Student: The target is an EthD domain-containing protein from Fonsecaea: MTVTQVYVLYKAPHLTADQFKHHYETSHAPLVRELVGDKAELPLLYKRHYVVKQGDAPPAPGVASVDFDAITTLVFRDQAAADKFAEVITRPGNKERAEADSAKFLDLSRGGAVLVETSEKF

The starting nanobody, numbered sequentially, is: QVQLVESGGGLVQAGGSLRLSCAASGSISSFARVGWYRQAPGKQRELVAAIVGYIFIHYADSVKGRFTLSRDNAKNTVYLQMNSLKPEDTAVYYCNVEDKRSYWGQGTQVTVSS

Predicted starting complex, target first:
């Protein structure tokens, strides 16, 4: 049975939304891939959903108001795969690199994991 | 079933340090939310620090810069390093794990004398 992990993320206050997305795509996601290497199974899915922010125009009626900047979904083949991925990412050395890179683009005082139950069927 | 056992509490003078440990018996998901809450006499239990994802650690404003939360998945143990302790840190500290169910330890007393 697959395992889904969901994060709600806030950009670092000094970044624009474009800078946040750029760092996530060009630095952080590749770093995650590098740290895992061949030591653990990659997630089946690693989706980064960026909230489209309203510019100077007033909010459109019926649009939900949210203040987070991204939702990230990871899907693993099973719990053992998810646990191994976590173990590798949090090894000494790897953990410090992941934390340092995250601090460049995330507000780590906000957001984080959202515990979910997942349903896929209609 | 998961059981949580706290240790490391005690009496310490202001400015001192303590390290709390929470050992878990049983299987805990690596994605589980783990952390520490505290309750002073006559007050409600409040969050001190929690790991809410592998590297996301949330601290109460009153402890930021003084307390450090860490997790050792191999030992199934969560630690709270408490430095520069103040009398207002006096409380019973509880280990908490949130997964499919909510688990609490019995608590460990921390007393900071002025």
């Amino acid at each position: 049975m697959t395992v889904t992990q969901v994060y709600v993320l806030y950009k670092a206050p000094h970044l624009t939304a474009d800078q946040f997305k750029h760092h996530y795509e060009t630095s952080h996601a590749p770093l995650v891939r590098e740290l895992v290497g061949d030591k653990a199974e990659l997630p089946l899915l690693y989706k980064r959903h960026y909230v489209v922010k309203q510019g100077d125009a007033p909010p459109a009626p019926g649009v939900a108001s949210v203040d987070f900047d991204a939702i990230t979904t990871l899907v693993f083949r099973d719990q053992a795969a998810a646990d191994k991925f976590a173990e590798v990412i949090t090894r000494p050395g790897n953990k410090e690199r992941a934390e340092a890179d995250s601090a460049k683009f995330l507000d780590l005082s906000r957001g984080g994991a959202v515990l979910v139950e997942t349903s896929e069927k209609f | 079933q998961v059981q949580l056992v706290e240790s490391g509490g005690g009496l310490v003078q202001a400015g001192g340090s303590l390290r709390l440990s929470c050992a878990a018996s049983g299987s805990i998901s690596s994605f589980a939310r783990v952390g520490w809450y505290r309750q002073a006499p006559g007050k409600q239990r409040e969050l001190v620090a929690a790991i809410v994802g592998y590297i996301f650690i949330h601290y109460a404003d009153s402890v930021k810069g003084r307390f450090t939360l860490s997790r050792d998945n191999a030992k199934n143990t969560v630690y709270l390093q408490m430095n520069s302790l103040k009398p207002e840190d006096t409380a019973v500290y509880y280990c908490n794990v949130e997964d499919k169910r909510s688990y609490w330890g019995q608590g460990t007393q921390v007393t900071v004398s002025s």

All structures and binding outcomes here are computer predictions, not measurements.

The first step gives the binder lysine in place of Ser30, methionine in place of Val52 and glycine in place of Tyr54. On the target, Ser30 hydrogen-bonds to Asp83, Val52 rests on Gly112, and Tyr54 hydrogen-bonds to Gln5 and touches Ala86. Is this variant predicted to bind less well than the starting design?

Tutor: Yes, less well in the prediction, with no reliable pose. Losing the tyrosine ring and both hydrogen bonds could explain it.

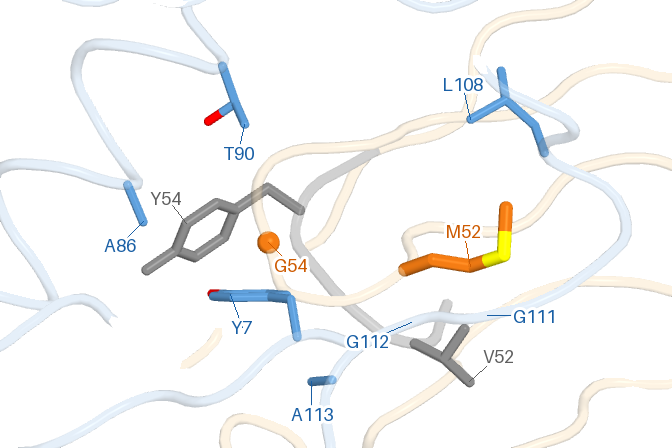
Methionine in place of Val52 and glycine in place of Tyr54 near target Ala86 and Gly112, with old side chains gray, new ones orange and target residues blue. In every panel, a dashed line is a polar contact in that particular model; the text follows the consensus of the predictions, so the two can differ.

Student: Suppose the binder acquires leucine in place of Phe31, alanine in place of Val52 and leucine in place of Gly53. Phe31, in CDR1, covers target Gln5, Tyr7 and Ala113, while Gly53 grazes the last two. Which way would predicted binding move?

Tutor: Downward, most likely. The placement is uncertain, but leucine may crowd the space that glycine leaves open.

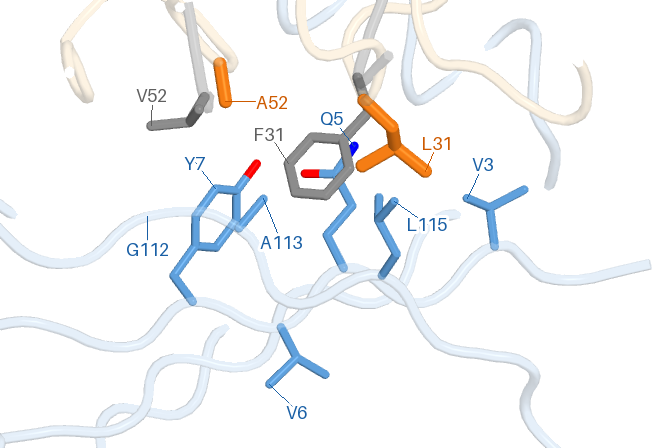
Leucine in place of Phe31 and alanine in place of Val52, near target Gln5, Tyr7 and Ala113.

Student: What's the likely effect of arginine in place of Tyr54, leucine in place of Phe56 and lysine in place of Glu98? Phe56, in CDR2, nestles among target Tyr7, Leu9, Leu106, Leu108, Gly111 and Gly112; Glu98 brushes target Leu115.

Tutor: Likely a loss in predicted binding, with no trustworthy pose. That largely hydrophobic patch may need a ring to fill it.

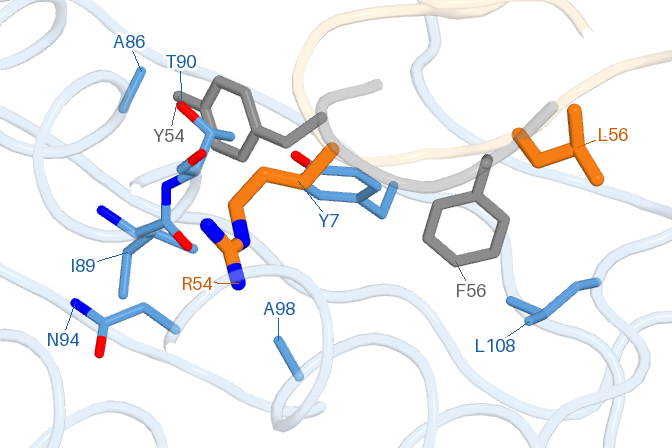
Leucine in place of Phe56 and arginine in place of Tyr54, overlaid on the earlier pose near target Tyr7, Ala86 and Leu108.

Student: With isoleucine in place of Phe31 and tryptophan in place of Phe56, at those same two patches, is it expected to bind less well than the starting design?

Tutor: No, it is predicted to bind better, and becomes the best design so far. Ile31 trades target Tyr7 for Leu115. Trp56 keeps phenylalanine's contacts and hydrogen-bonds to the target's Arg110 backbone, although binder Ser30 loses its hydrogen bond. Tryptophan's larger ring and NH group plausibly help, but the mutations share the credit.

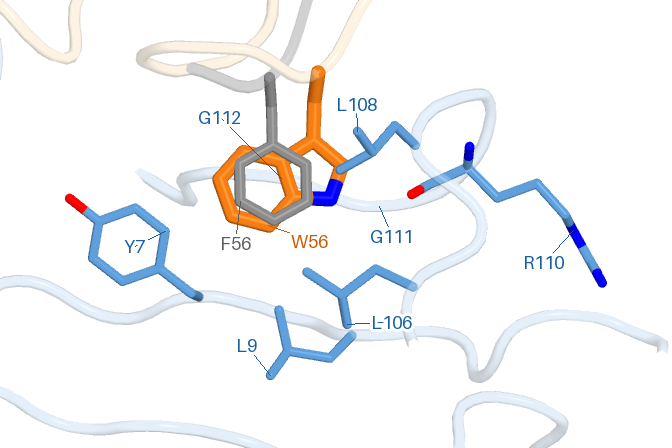
Tryptophan in place of Phe56, among target Tyr7, Leu9, Leu108 and Arg110.

Student: Imagine adding glycine in place of Ala32, tyrosine in place of Ile57 and tyrosine in place of His58. Ala32 has no steady contact, Ile57 pairs backbones with target Leu108, and His58 lies along target Ser109 to Gly111, hydrogen-bonding to the latter's backbone. Where would modelled binding go?

Tutor: Probably down. Without a dependable pose, the cause stays unclear.

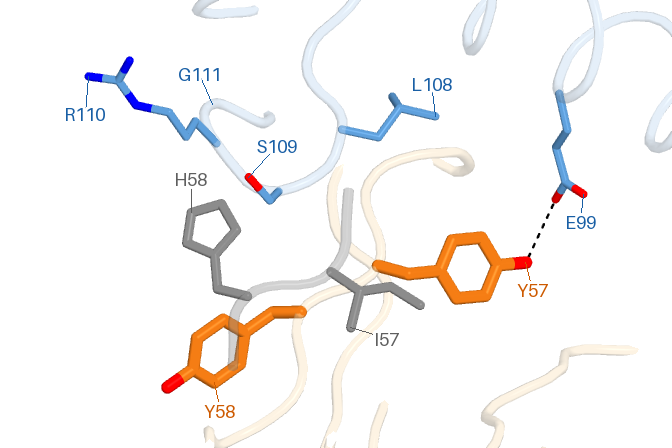
Tyrosines in place of His58 and Ile57, near target Leu108, Ser109 and Gly111.

Student: What should we expect from glutamate in place of Ile31, which touches target Gln5, Ala113 and Leu115, and proline in place of Gly53, which skims Ala113?

Tutor: Likely a large loss in computed binding, and no settled pose. Charge may suit that patch poorly, and proline may distort CDR2.

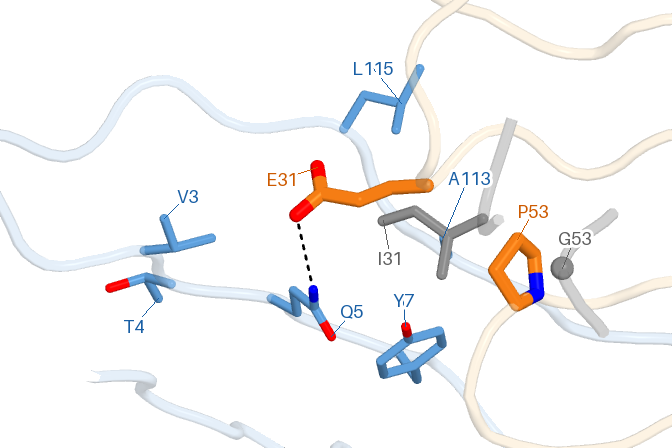
Glutamate in place of Ile31 and proline in place of Gly53, near target Gln5, Ala113 and Leu115.

Student: Take leucine in place of Arg33, which has no steady contact, and phenylalanine in place of Tyr54, now against target Tyr7, Ala86 and Thr90. Is predicted binding weaker?

Tutor: Yes, far weaker by prediction, with the placement uncertain. The earlier contacts don't explain so large a drop.

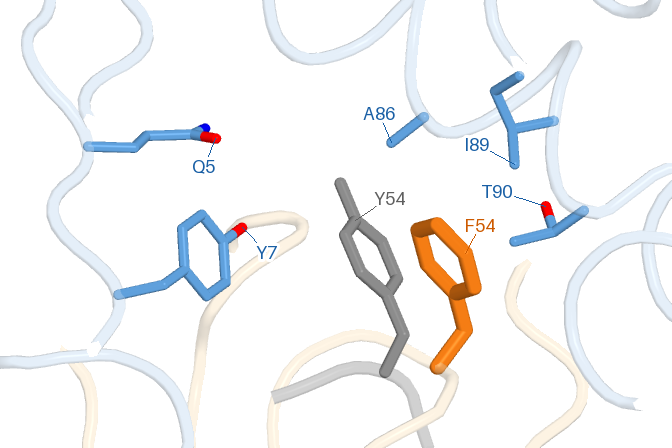
Phenylalanine in place of Tyr54, near target Tyr7, Ala86 and Thr90.

Student: Say the best design so far acquires methionine in place of Val34, phenylalanine in place of Val52 and tyrosine in place of Ile57. Val34 has no steady contact, Val52 touches target Gly112 and pairs backbones with Ala113, and Ile57 pairs with Leu108. Which way is binding expected to move?

Tutor: Sharply upward, most likely, making this the best design so far. The pose shifts. Phe52 occupies the target's Tyr7, Leu9, Leu108, Gly111 and Gly112 patch, Tyr57 lies on target Lys95 and Glu99, and Arg33 now hydrogen-bonds to target backbone. Met34 makes no steady contact. A second ring beside Trp56 may fill the patch better. Tyr57 also appeared in an unsuccessful variant, so context seems to matter.

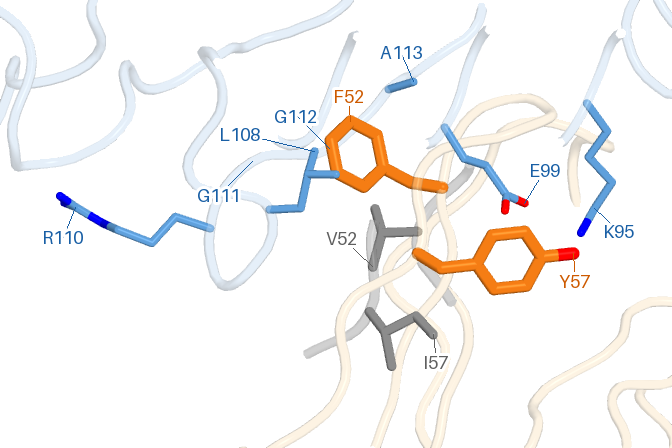
Phenylalanine in place of Val52 and tyrosine in place of Ile57, near target Lys95, Glu99, Leu108 and Gly112.

Student: What's the likely effect of leucine in place of Ile31, threonine in place of Ile55 and phenylalanine in place of Tyr57? On the target, Ile31 now spans Gln5 and Ala113 to Leu115, Ile55 meets Ile89 and Ala98, and Tyr57 covers Lys95 and Glu99.

Tutor: Likely a large loss in modelled binding. Leu31 misses target Val114 and Leu115, and Thr55 only grazes its neighbors, while Phe57 keeps both contacts. Thinner hydrophobic packing is a plausible cause.

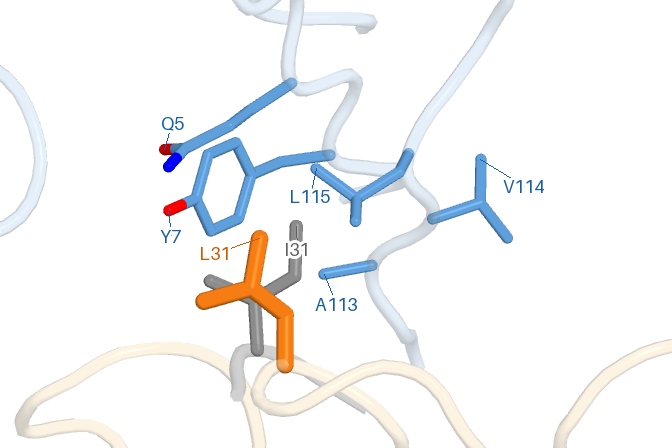
Leucine in place of Ile31, near target Gln5, Ala113, Val114 and Leu115.

Student: Consider valine in place of Ile31, leucine in place of Ala32 and leucine in place of Arg33. Ala32 brushes target Ala113; Arg33 hydrogen-bonds to the backbone of target Leu108, Ser109 and Gly111. Is this variant predicted to bind less well?

Tutor: Yes, much less well in the model, which finds no convincing pose. Leucine's side chain cannot replace arginine's hydrogen bonds, which may contribute.

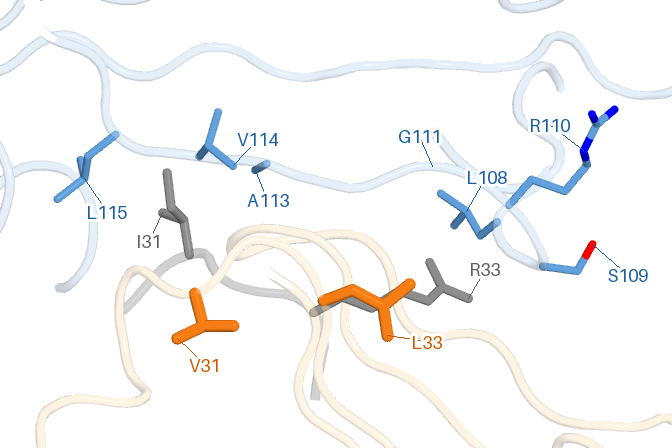
Valine in place of Ile31 and leucine in place of Arg33, overlaid on the earlier pose near target Ser109, Gly111 and Leu115.

Student: Suppose we have methionine in place of Arg33, tyrosine in place of Phe52 and isoleucine in place of Tyr54. Phe52 sits in the hydrophobic patch, and Tyr54 hydrogen-bonds to target Gln5 while touching Phe85 and Ala86. Where does computed binding head?

Tutor: Steeply downward, most likely. The pose shifts, Met33 has no steady contact, Tyr52 merely skims target Gly111 to Ala113, and Ile54 rests on target Thr90. The patch may lack room for an added hydroxyl, though the lost hydrogen bonds could matter as much.

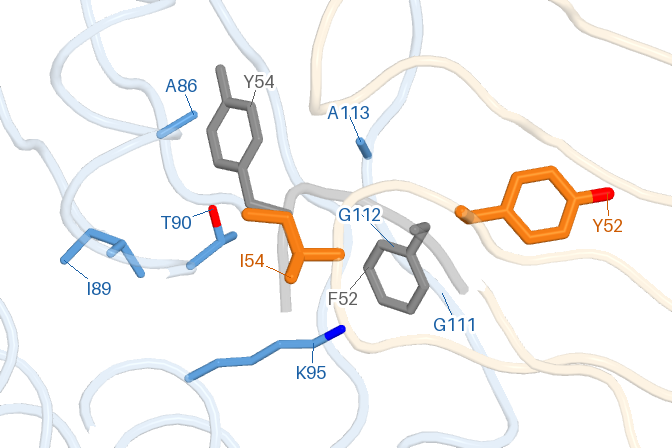
Tyrosine in place of Phe52 and isoleucine in place of Tyr54, near target Thr90, Gly111 and Gly112.

Student: What would come of tyrosine in place of His58, now against target Leu108 and Ser109, and phenylalanine in place of Glu98, which has no steady contact?

Tutor: Likely a loss in predicted binding. Tyr58 keeps the same partners and Phe98 finds none. Trp56 gains a hydrogen bond to target His28, but Ile31 slips from target Val114 and Leu115 toward Tyr7, which perhaps costs more.

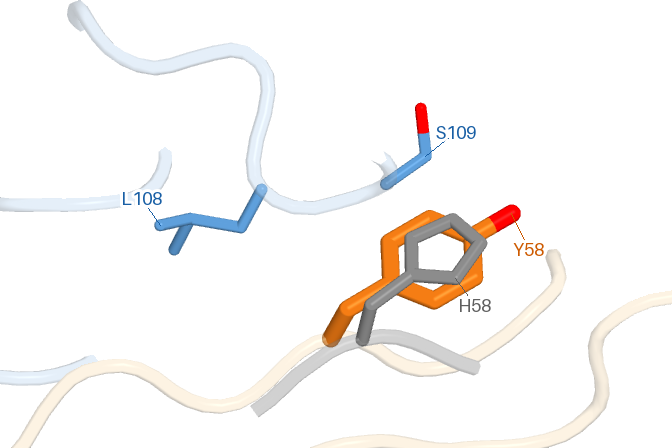
Tyrosine in place of His58, beside target Leu108 and Ser109.

Student: With tyrosine in place of Arg33 and arginine in place of Tyr54, the hydrogen bonders to the target's loop backbone and Gln5 respectively, is binding expected to be poorer?

Tutor: Yes, it is predicted to be far poorer, with no reliable pose. Both newcomers can donate hydrogen bonds, so shape and reach probably matter too.

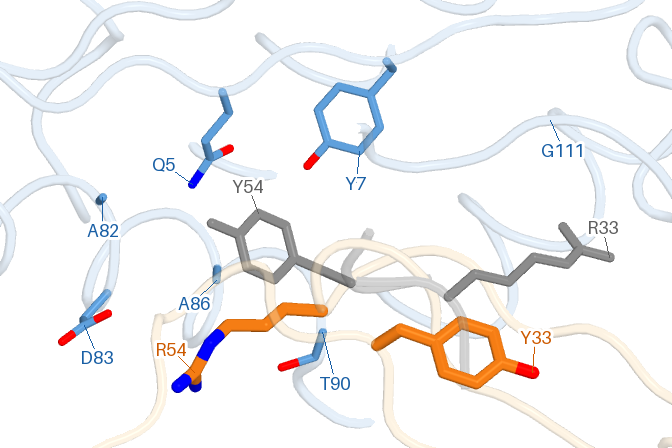
Arginine in place of Tyr54 and tyrosine in place of Arg33, near target Gln5, Ala86 and Gly111.

Student: Imagine asparagine in place of Arg33, histidine in place of Ile55 and histidine in place of Trp56. Trp56 currently touches target Tyr7, Leu9, Leu106 and Leu108 and hydrogen-bonds to Ser102. Which direction would modelled binding take?

Tutor: Far downward, most likely. In a shifted pose, Asn33, His55 and His56 hydrogen-bond to target Ala113, Ser102 and Arg110, respectively. Yet His56 misses target Tyr7, Leu9 and Leu106, suggesting that these polar contacts cannot replace hydrophobic coverage.

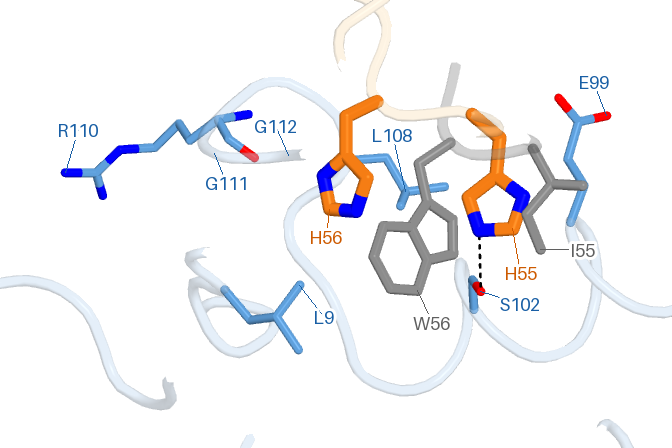
Histidines in place of Trp56 and Ile55, near target Leu9, Ser102, Leu108 and Arg110.

Student: What's the likely effect of asparagine in place of Gly53, which grazes target Tyr7 and Ala113, and phenylalanine in place of Tyr57, on target Lys95 and Glu99?

Tutor: Likely a large loss in computed binding, with the pose unresolved. Position 53 may have no room for a side chain, though the missing hydroxyl at 57 could also count.

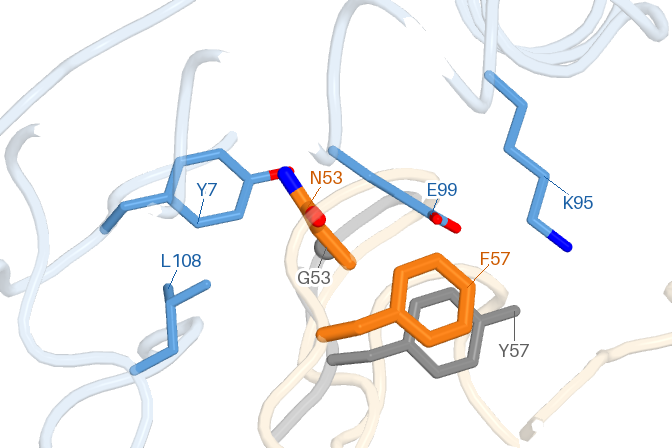
Phenylalanine in place of Tyr57 and asparagine in place of Gly53, near target Tyr7, Lys95 and Glu99.

Student: Is the design expected to bind less well with aspartate in place of Ser29, which touches target Leu115, and phenylalanine in place of Tyr54, the partner of target Gln5?

Tutor: Yes, far less well, the prediction says. Asp29 stays on Leu115, but Phe54 keeps only target Ala86, losing Phe85 and the Gln5 hydrogen bond. The hydroxyl may anchor the ring, although a charge beside leucine could also hurt.

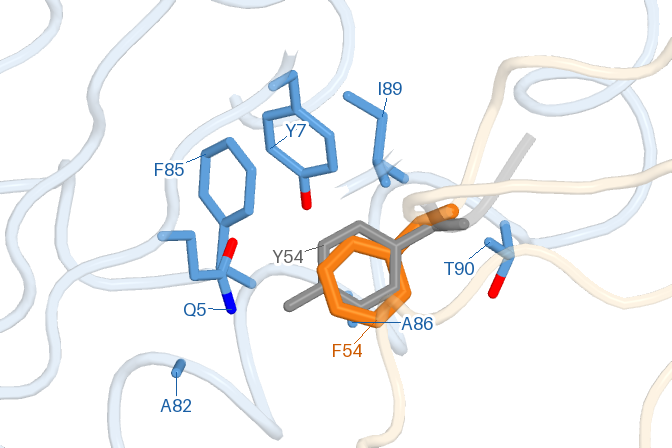
Phenylalanine in place of Tyr54, near target Gln5, Phe85 and Ala86.

Student: Suppose the binder gains lysine in place of Tyr54 and aspartate in place of Ile55, which lie against target Phe85, Ala86, Ile89 and Ala98. Which way would predicted binding go?

Tutor: Well down, most likely, and no pose is dependable. Burying charges against these nonpolar helix residues is probably costly.

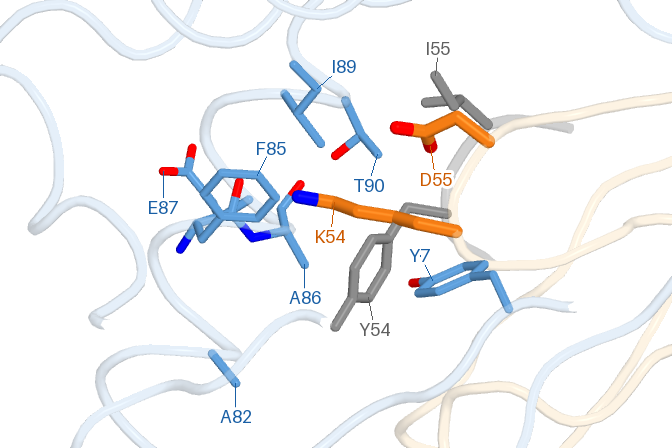
Lysine in place of Tyr54 and aspartate in place of Ile55, overlaid on the earlier pose near target Phe85, Ala86 and Ile89.

Student: What do you expect from lysine in place of Ile31 and tryptophan in place of Ala32, both by the target strand around Ala113?

Tutor: Likely a large loss in modelled binding, without a credible pose. Lysine brings charge to a mostly nonpolar strand, and tryptophan may be too bulky.

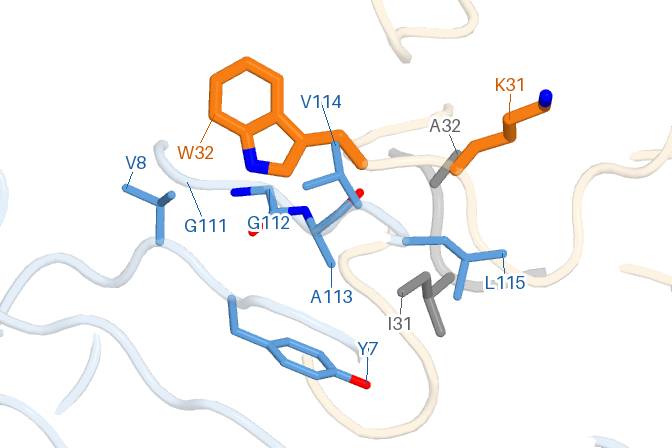
Lysine in place of Ile31 and tryptophan in place of Ala32, overlaid on the earlier pose near target Ala113, Val114 and Leu115.

Student: Which design comes out best overall?

Tutor: The one from the eighth step, carrying Ile31, Met34, Phe52, Trp56 and Tyr57. It is predicted to bind far better than the start, with a confidently modelled interface: QVQLVESGGGLVQAGGSLRLSCAASGSISSIARMGWYRQAPGKQRELVAAIFGYIWYHYADSVKGRFTLSRDNAKNTVYLQMNSLKPEDTAVYYCNVEDKRSYWGQGTQVTVSS

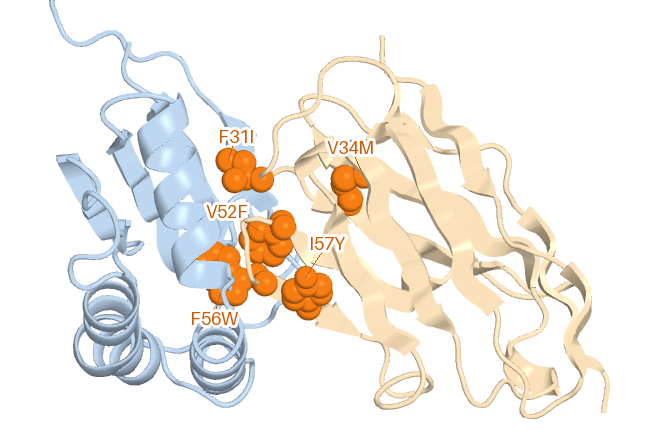
The final complex, with the target pale blue, the binder pale orange and side chains that differ from the start as orange spheres.

Student: What does this target want from a binder?

Tutor: The predictions favor an aromatic CDR2, with Phe52 and Trp56 filling the target's Tyr7, Leu9 and Leu108 patch. Along the target's helices, they favor Tyr54 on Phe85 and Ala86 while hydrogen-bonding to strand residue Gln5, Ile55 on Ile89 and Ala98, and Tyr57 on Lys95 and Glu99. In CDR1, Ile31 suits the target's Ala113 to Leu115 strand, and Arg33 reaches the backbone of the preceding loop, where binder His58 also rests.

They argue against charges at binder positions 31, 54 and 55, smaller side chains at 56, bulk at 32, and replacing Gly53, Arg33 or Tyr54. Since the mutations always come in groups, each single-position preference remains an inference.